# Antibody replacements against a RelE/ParE family toxin

The target is a type II toxin-antitoxin system RelE/ParE family toxin from Sedimentibacter sp.

Target sequence: MTMKISILRLAKDDLKEIHIHLSGFGEKPSEKFRESFKKFCTNVKDNPPMYGQYKYNPVYRKAVILYDYLIFYQVDEDNNTVKIYRVLHGKRNTENFI

Starting antibody Fv, numbered sequentially along each chain: VH: DVQLQESGPSLVKPSQTLSLTCSVTGDSITSGFWSWIRKFPGNRLEYMGYVSYLGNTFYNPSLKSRISITRDTSKNQYYLDLNSVTTEDTATYYCANDPGSYWGQGTLVTVSA VL: DIVLTQSPATLSVTPGNSVSLSCRASQSVVDFVHWYQQKSHESPRLLIKATDELVSGIPSRFSGSGSGTDFTLSINSVETEDFGMYFCQQILRYPLTFGGGTKLEIK

Folding the sequences together gives this model.
């Protein structure tokens, strides 16, 4: 059973800013990030609990993708949906933005 | 046309805090990532850290907890505080964007008794 | 941290000749290396993004190549304004570390 992906408003804003930032480093960095994010989406559609729970808030699962970006998501089994809440660079203070 | 300019003292005594300002014109610091980089005598460059469009920070572990990078979006400025300096912190300090397309002109800070 | 080693430390060249500058990473950075030029009393100037993406306004005699751990900046037919310091920077993982530099000087 394949899940839907729902990218919430804050995660859409995160992805927009990441695109602007990485495009400044070059077209290849931006393209590789998009590929890594697409791969994440494919993986969690087929295996929603693939990535571990976030220890500071186990409601969320946390994936690490290219350039140490963290994807915080929740599996909503009742609605057959993976909800992506935030996409943040994997350094200190991420818990203040979740 | 984006411009960055460093300002602050050129001489700091050991054990004090080095404090610098980067003034940004032509772009908003509420978008992108904004960094501090220093160049030591002998031409070694060190990436010190950034403050992001969200206000979150990254600090180079080599600086341990001595570094703080903050911002004031109403002034379009961001700041470096480096605590407990020694003579080994003598360097030219640059503010720059990440990805490195725009750099300030640099400011030499000498740490000396 | 990812260590970048640049060689040679100093490269003497007669204008009109071509040169290659090396940057070697301690672990793979895929193809994520920037190249900068820094002349005396100036800020670093970005020449090449992401290994081989020439920055707008930079002369086409500059080019970059490489992947993984080995990267090269090539200057075809060096001109007198090209003398100065050249730095590589890896842009894969924070801190975004720099190489030690290569000084390009007139022979």
């Amino acid at each position: 059973m394949t899940m839907k992906i729902s990218i919430l408003r804050l995660a859409k804003d995160d992805l927009k800013e990441i695109h602007i930032h990485l495009s400044g480093f070059g077209e290849k960095p931006s393209e590789k990030f998009r590929e890594s994010f697409k791969k994440f989406c494919t993986n969690v559609k087929d295996n929603p609990p693939m990535y571990g729970q976030y220890k500071y808030n186990p409601v969320y699962r946390k994936a690490v993708i290219l350039y140490d970006y963290l994807i915080f998501y929740q599996v909503d089994e009742d609605n057959n949906t993976v909800k992506i809440y935030r996409v943040l660079h994997g350094k200190r203070n991420t818990e203040n933005f979740i | 046309d984006v411009q960055l300019q460093e300002s602050g003292p050129s001489l700091v005594k050991p054990s004090q805090t080095l404090s610098l300002t980067c003034s940004v014109t032509g772009d908003s610091i509420t978008s992108g990532f904004w960094s501090w980089i220093r160049k030591f005598p002998g031409n070694r460059l060190e990436y010190m850290g950034y403050v992001s469009y969200l206000g979150n920070t990254f600090y180079n572990p080599s600086l341990k907890s001595r570094i703080s990078i903050t911002r004031d979006t109403s002034k379009n400025q961001y700041y470096l505080d480096l605590n407990s300096v020694t003579t080994e912190d003598t360097a030219t300090y640059y503010c720059a964007n990440d990805p490195g397309s725009y750099w300030g002109q640099g400011t030499l800070v000498t740490v000396s008794a | 941290d990812i260590v970048l080693t640049q060689s040679p430390a100093t490269l003497s060249v007669t204008p009109g000749n071509s040169v290659s500058l090396s940057c070697r990473a301690s672990q793979s950075v895929v193809d994520f290396v920037h190249w900068y030029q820094q002349k005396s009393h100036e800020s670093p100037r970005l020449l090449i993004k992401a290994t081989d993406e020439l920055v707008s306004g930079i002369p086409s005699r500059f080019s970059g190549s490489g992947s993984g751990t080995d990267f090269t900046l090539s200057i075809n037919s060096v001109e007198t304004e090209d003398f100065g310091m050249y730095f590589c920077q890896q842009i894969l993982r924070y801190p975004l570390t720099f190489g030690g530099g290569t000084k390009l000087e007139i022979k």

All structures and binding changes here are a computational model's predictions, not measurements.

## Heavy F58L + heavy P99M + light F32Y

Problem: With the starting design as the parent, what do these replacements in three loops do?

Solution: Predicted affinity falls, and the mutant is set aside. In the parent, heavy P99 rests against target G24 and F25, light F32 meets target K28, P29, K32 and Y67, and heavy F58 has no steady partner. The mutant cannot be placed reliably, leaving the cause open.

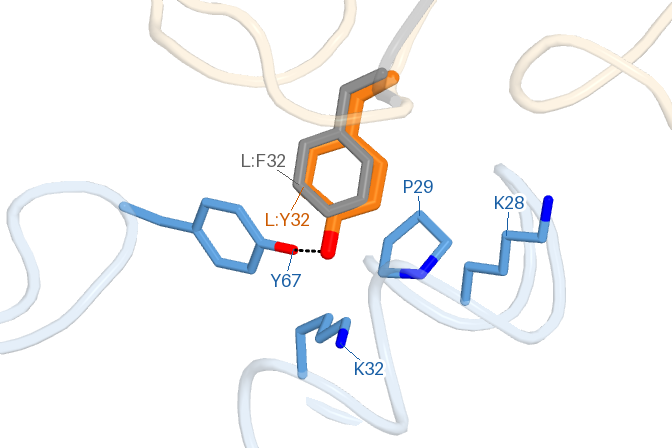
Light F32Y near target K28, P29, K32 and Y67, with the old side chain gray, the new one orange and the target blue. Throughout, dashed lines are the polar contacts of just the one model drawn; the discussion ignores those that don't recur across predictions.

## Light I91V

Problem: Does one carbon in CDR-L3 matter?

Solution: The mutant is predicted to bind more weakly. Light I91 lies against target F25. Shorter valine may cover that ring less well, though the mutant's pose is uncertain.

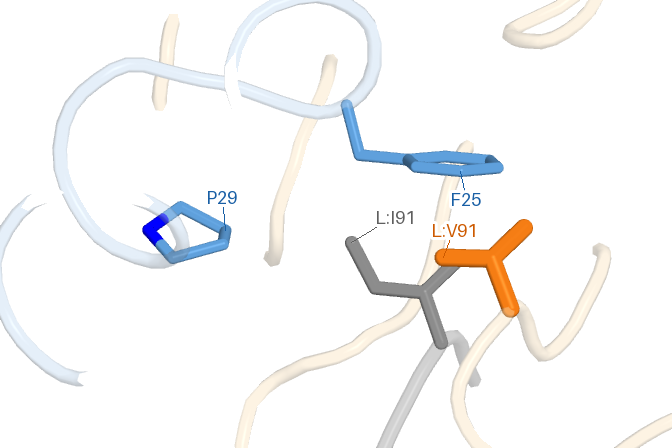
Light I91V with target F25 and P29.

## Heavy L54R

Problem: What does a positive charge do in CDR-H2?

Solution: Computed binding goes down. Heavy L54 makes a nonpolar contact with target F97, which arginine may suit poorly. No dependable pose emerges to confirm this.

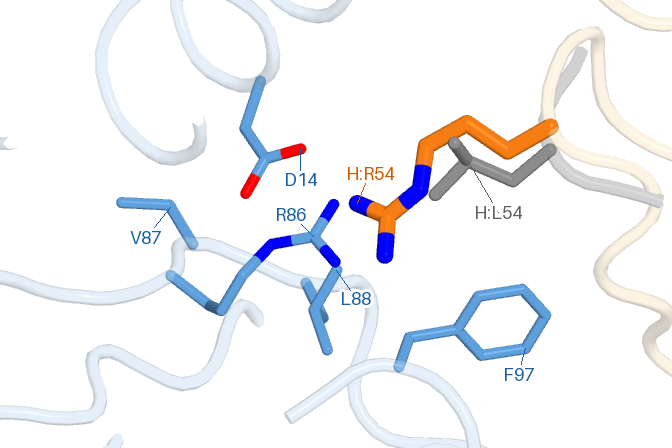
Heavy L54R, laid onto the parent's pose, with target D14, R86, V87, L88 and F97.

## Heavy F33H + heavy L54I + light D31N

Problem: How do three replacements of similar size fare?

Solution: Predicted affinity falls steeply. The original residues touch target H21, F97 and K28, respectively. Without a trustworthy mutant pose, the loss cannot be traced to any one.

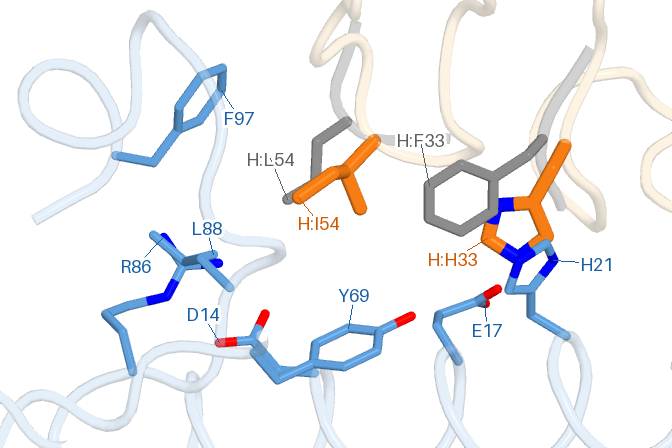
Heavy F33H + L54I, laid onto the parent's pose, with target D14, E17, H21, Y69, R86, L88 and F97.

## Heavy F33V + light F32L + light R93K

Problem: What if two rings turn aliphatic and arginine becomes lysine?

Solution: The combination is predicted to impair binding. It alters heavy F33's contact with target H21, light F32's broad patch and light R93's salt bridge to target D68. The new contacts are unresolved.

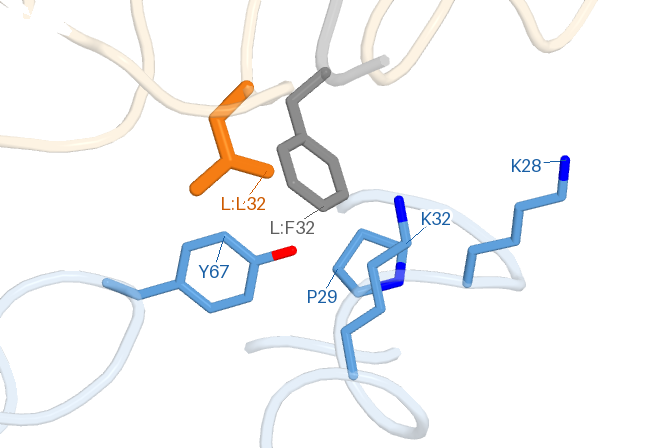
Light F32L with target K28, P29, K32 and Y67.

## Heavy L54R + heavy D98E + light F32L

Problem: What happens when two familiar replacements join a longer acid in CDR-H3?

Solution: Predicted affinity rises, and this mutant becomes the parent. The pose shifts, with heavy R54 forming a salt bridge to target E17. Heavy E98 keeps target F25 but lacks the old backbone hydrogen bond to target H21. Light L32 retains target P29 and Y67, and light V30 and D31 now engage that tyrosine too. Heavy Y50 moves from target H89 to R92.

Heavy L54R alone lowers predicted affinity, so its effect seems to depend on context.

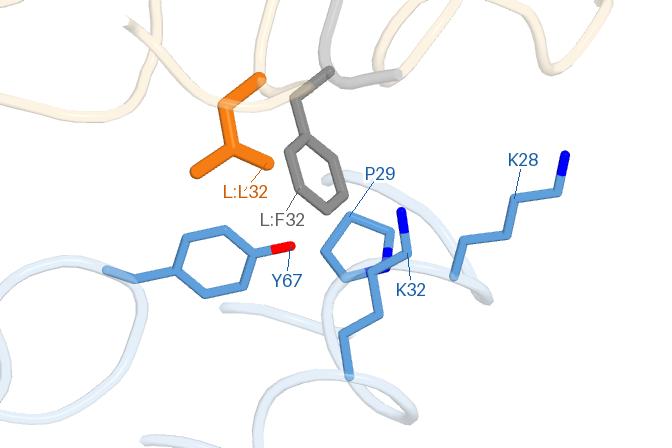
Light F32L with target K28, P29, K32 and Y67.

## Light D31S

Problem: Can serine stand in for aspartate in CDR-L1?

Solution: Computed binding drops sharply. Light D31 forms a salt bridge with target K32 and a hydrogen bond with target Y67. Serine is shorter and uncharged, a plausible cause, although the mutant has no reliable pose.

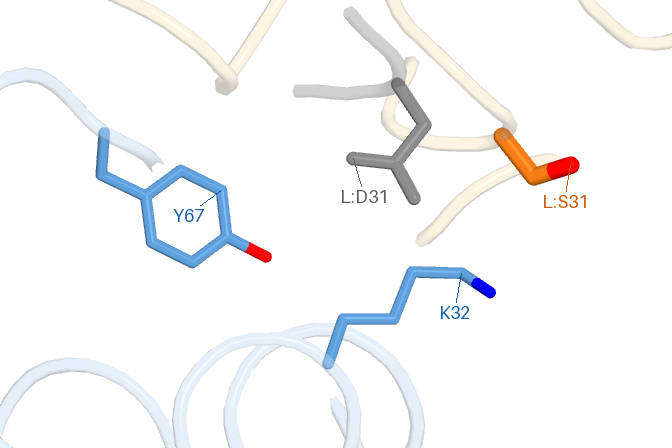
Light D31S with target K32 and Y67.

## Heavy P99G

Problem: What follows when rigid proline becomes glycine in CDR-H3?

Solution: The mutant is predicted to bind more tightly and is the new parent. Proline leans on target G24, whereas glycine only grazes target G24 and F25. Heavy F33 gains target I20, while light K49 loses its hydrogen bond to target G24's backbone. Extra room or flexibility may let the interface settle.

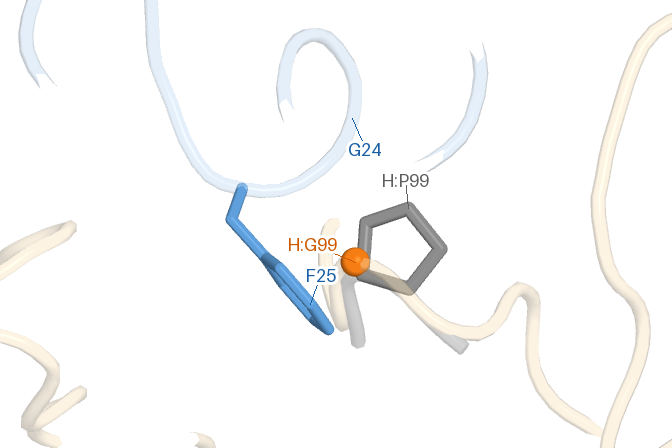
Heavy P99G with target G24 and F25.

## Heavy G99D

Problem: How does aspartate fare at the same position?

Solution: Predicted affinity decreases, so glycine stays. Aspartate presses against target G24 and F25 and the light K49 hydrogen bond returns, but heavy F58 loses target R92. A charge beside this nonpolar patch may cost more than the contact earns.

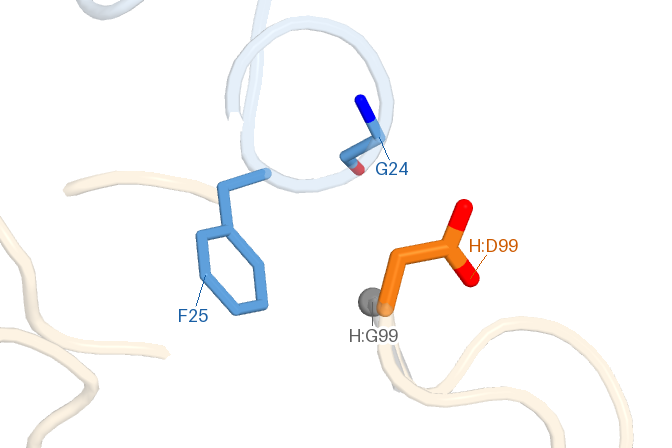
Heavy G99D with target G24 and F25.

## Heavy E98G + light D52S + light L92K

Problem: What comes of removing two acids and adding a base?

Solution: The mutant is predicted to bind far more weakly. Heavy G98 hardly reaches target F25, and light S52 gives up the salt bridge to target K28. Light K92 keeps target Y67 and pairs with target D68, but lacks the backbone hydrogen bond to target H89. The new ion pair apparently cannot offset these losses.

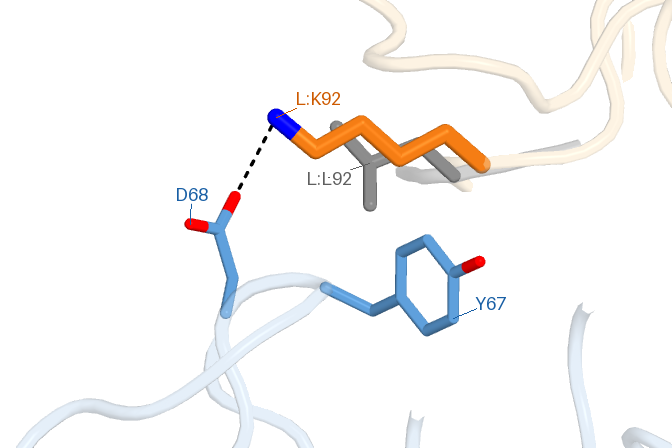
Light L92K with target Y67 and D68.

## Heavy Y50R + light L32M + light L92Y

Problem: How does arginine in CDR-H2 combine with two uncharged replacements?

Solution: Computed binding goes down. Both light positions keep their partners, but heavy R50 loses tyrosine's hydrogen bond and packing with target R92, and heavy F58 loses that contact too. Repulsion between the arginines may contribute.

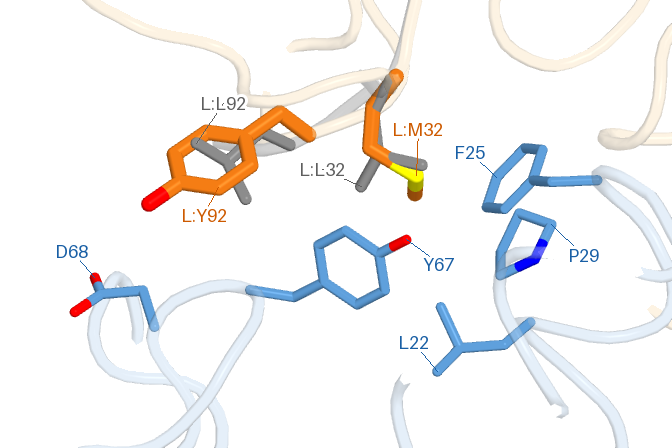
Light L32M + L92Y with target L22, F25, P29, Y67 and D68.

## Light H34N + light D52N + light Y94W

Problem: What do two amides and a larger ring do?

Solution: Predicted affinity decreases greatly. Light N34 scarcely meets target F25, and light N52 offers target K28 a hydrogen bond in place of a salt bridge. Light W94 loses tyrosine's hydrogen bond to target H21, while heavy Y50 lets go of target R92. Any of these could matter.

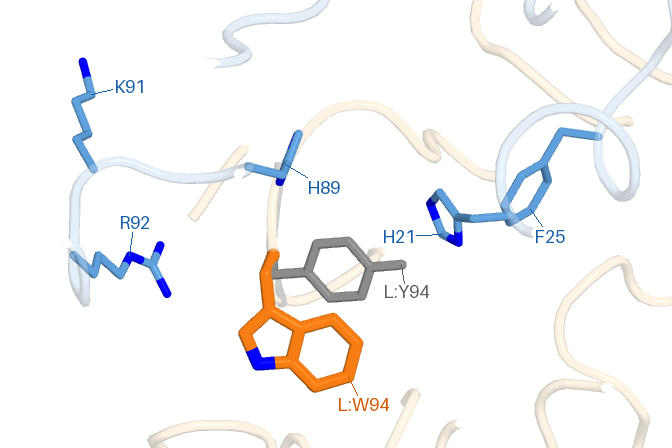
Light Y94W with target H21, F25, H89, K91 and R92.

## Heavy S31F + light H34Q + light D52W

Problem: What about two new aromatics and a glutamine?

Solution: These replacements are predicted to impair binding. Heavy F31 finds no steady partner, light Q34 only brushes target G24 and F25, and light W52 forfeits the salt bridge to target K28. The added bulk seems to buy little.

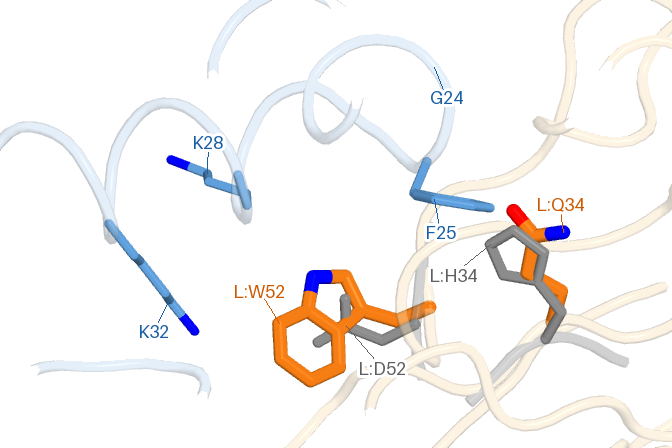
Light H34Q + D52W with target G24, F25, K28 and K32.

## Light L32M + light H34M + light R93E

Problem: How do two methionines and a charge reversal fare?

Solution: Predicted affinity rises substantially, making this the parent. Light M32 keeps target P29 and Y67, and light M34 keeps target F25. Light E93 abandons the salt bridge to target D68 and sits loosely by target K91. Light E53 gains a salt bridge to target K28, and light K49 reaches target G26. Flexible, nonpolar methionine may fit the target's rings well, but no replacement can be credited alone.

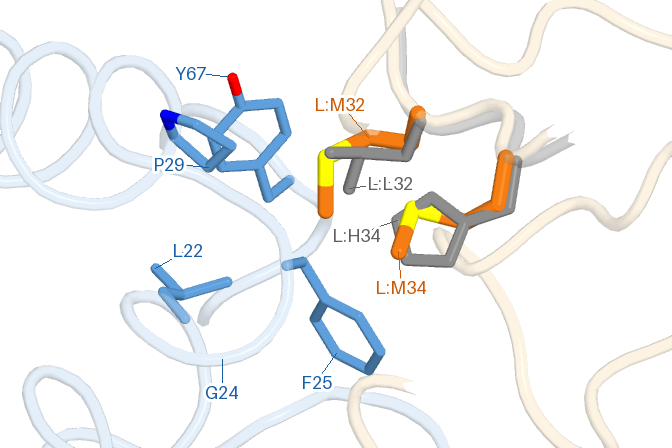
Light L32M + H34M with target L22, G24, F25, P29 and Y67.

## Heavy Y50Q + light I91Y + light L92W

Problem: What if CDR-H2 loses a ring and CDR-L3 gains two?

Solution: Computed binding falls a long way. In the parent, heavy Y50 holds target R92, light I91 meets target F25, and light L92 meets target Y67 and H89. Crowding is possible, but the mutant's placement is too uncertain to tell.

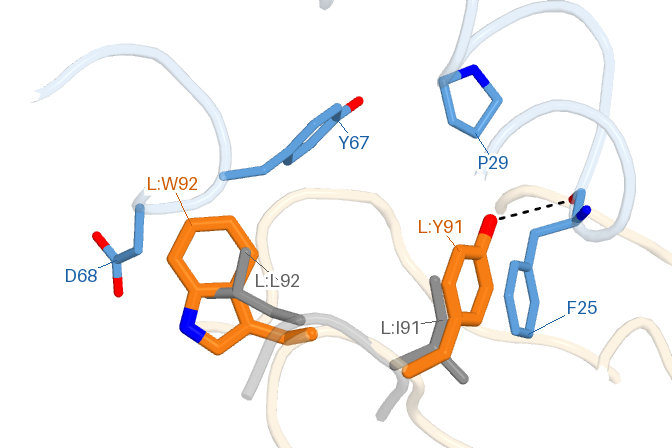
Light I91Y + L92W with target F25, P29, Y67 and D68.

## Light V30T + light A50S + light Y94P

Problem: What do two hydroxyls and a proline bring?

Solution: The mutant is predicted to bind much more weakly. Light S50 adds backbone hydrogen bonds with target F25 and K28. However, light T30 nearly loses target Y67, and light P94 keeps target R92 but drops H21 and K91. Those losses probably outweigh the new bonds.

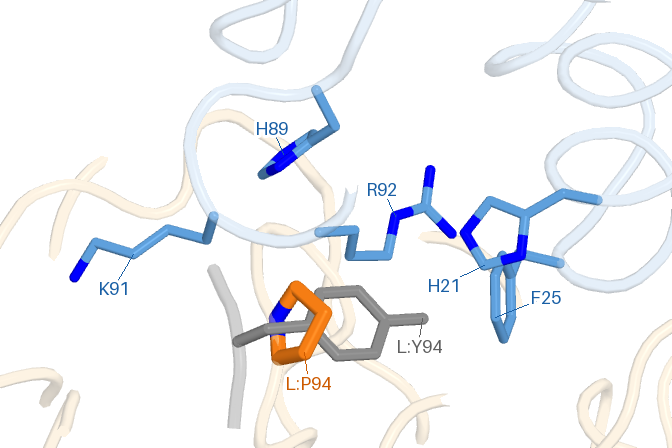
Light Y94P with target H21, F25, H89, K91 and R92.

## Heavy F33Y

Problem: What does one hydroxyl do in CDR-H1?

Solution: Predicted affinity falls sharply. Phenylalanine nestles against target E17, I20 and H21. Tyrosine gains a hydrogen bond to target E17 but loses target I20. The hydroxyl may displace the ring, though the contacts hardly explain so large a drop.

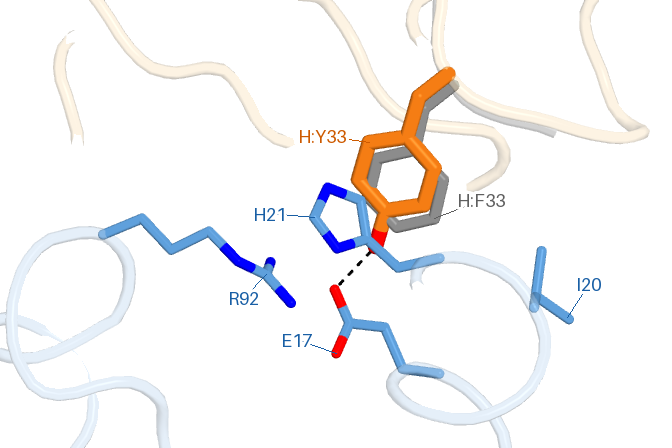
Heavy F33Y with target E17, I20, H21 and R92.

## Heavy Y50E

Problem: How does an acid fare here in CDR-H2?

Solution: Computed binding goes down. Glutamate makes no steady contact despite target R92's opposite charge, and a new salt bridge from heavy R54 to target D14 does not compensate. Arginine also misses target R92 from here, suggesting that tyrosine's ring and hydroxyl matter more than charge.

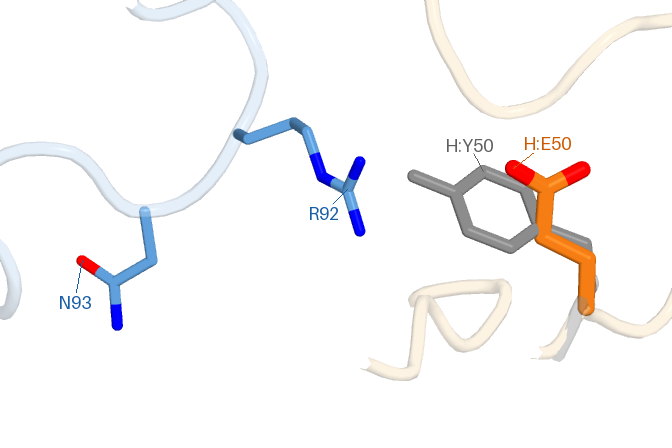
Heavy Y50E with target R92 and N93.

## What the target wants

The best design carries heavy L54R + D98E + P99G and light F32M + H34M + R93E. It has a confidently modelled interface and is predicted to bind far more tightly than the start.

Final sequence: VH: DVQLQESGPSLVKPSQTLSLTCSVTGDSITSGFWSWIRKFPGNRLEYMGYVSYRGNTFYNPSLKSRISITRDTSKNQYYLDLNSVTTEDTATYYCANEGGSYWGQGTLVTVSA VL: DIVLTQSPATLSVTPGNSVSLSCRASQSVVDMVMWYQQKSHESPRLLIKATDELVSGIPSRFSGSGSGTDFTLSINSVETEDFGMYFCQQILEYPLTFGGGTKLEIK

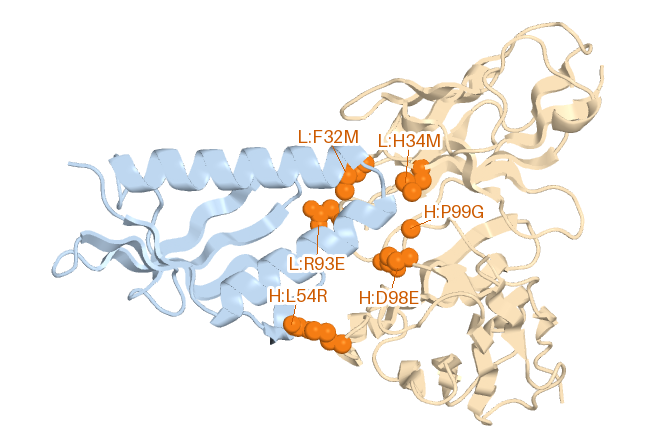
The final complex, with the target pale blue, the binder pale orange and side chains differing from the start as orange spheres.

The predictions favor nonpolar cover for target F25, P29 and Y67, supplied by light V30, M32, M34, A50, I91 and L92, with heavy E98 alongside and glycine at heavy 99. They favor acids at light 31, 52 and 53, facing target K32 and K28. Phenylalanine suits heavy 33, against target E17, I20 and H21, while tyrosines at heavy 50 and light 94 hydrogen-bond to target R92 and H21, respectively. Heavy R54 and light E93 arrive in groups and hold no firm final contact, so their individual value is unclear.

The predictions argue against shortening light I91, replacing light D31 with serine, adding a hydroxyl to heavy F33, or putting an acid at heavy 50 or 99. A new hydrogen bond or salt bridge is no guarantee of higher predicted affinity when existing packing is lost.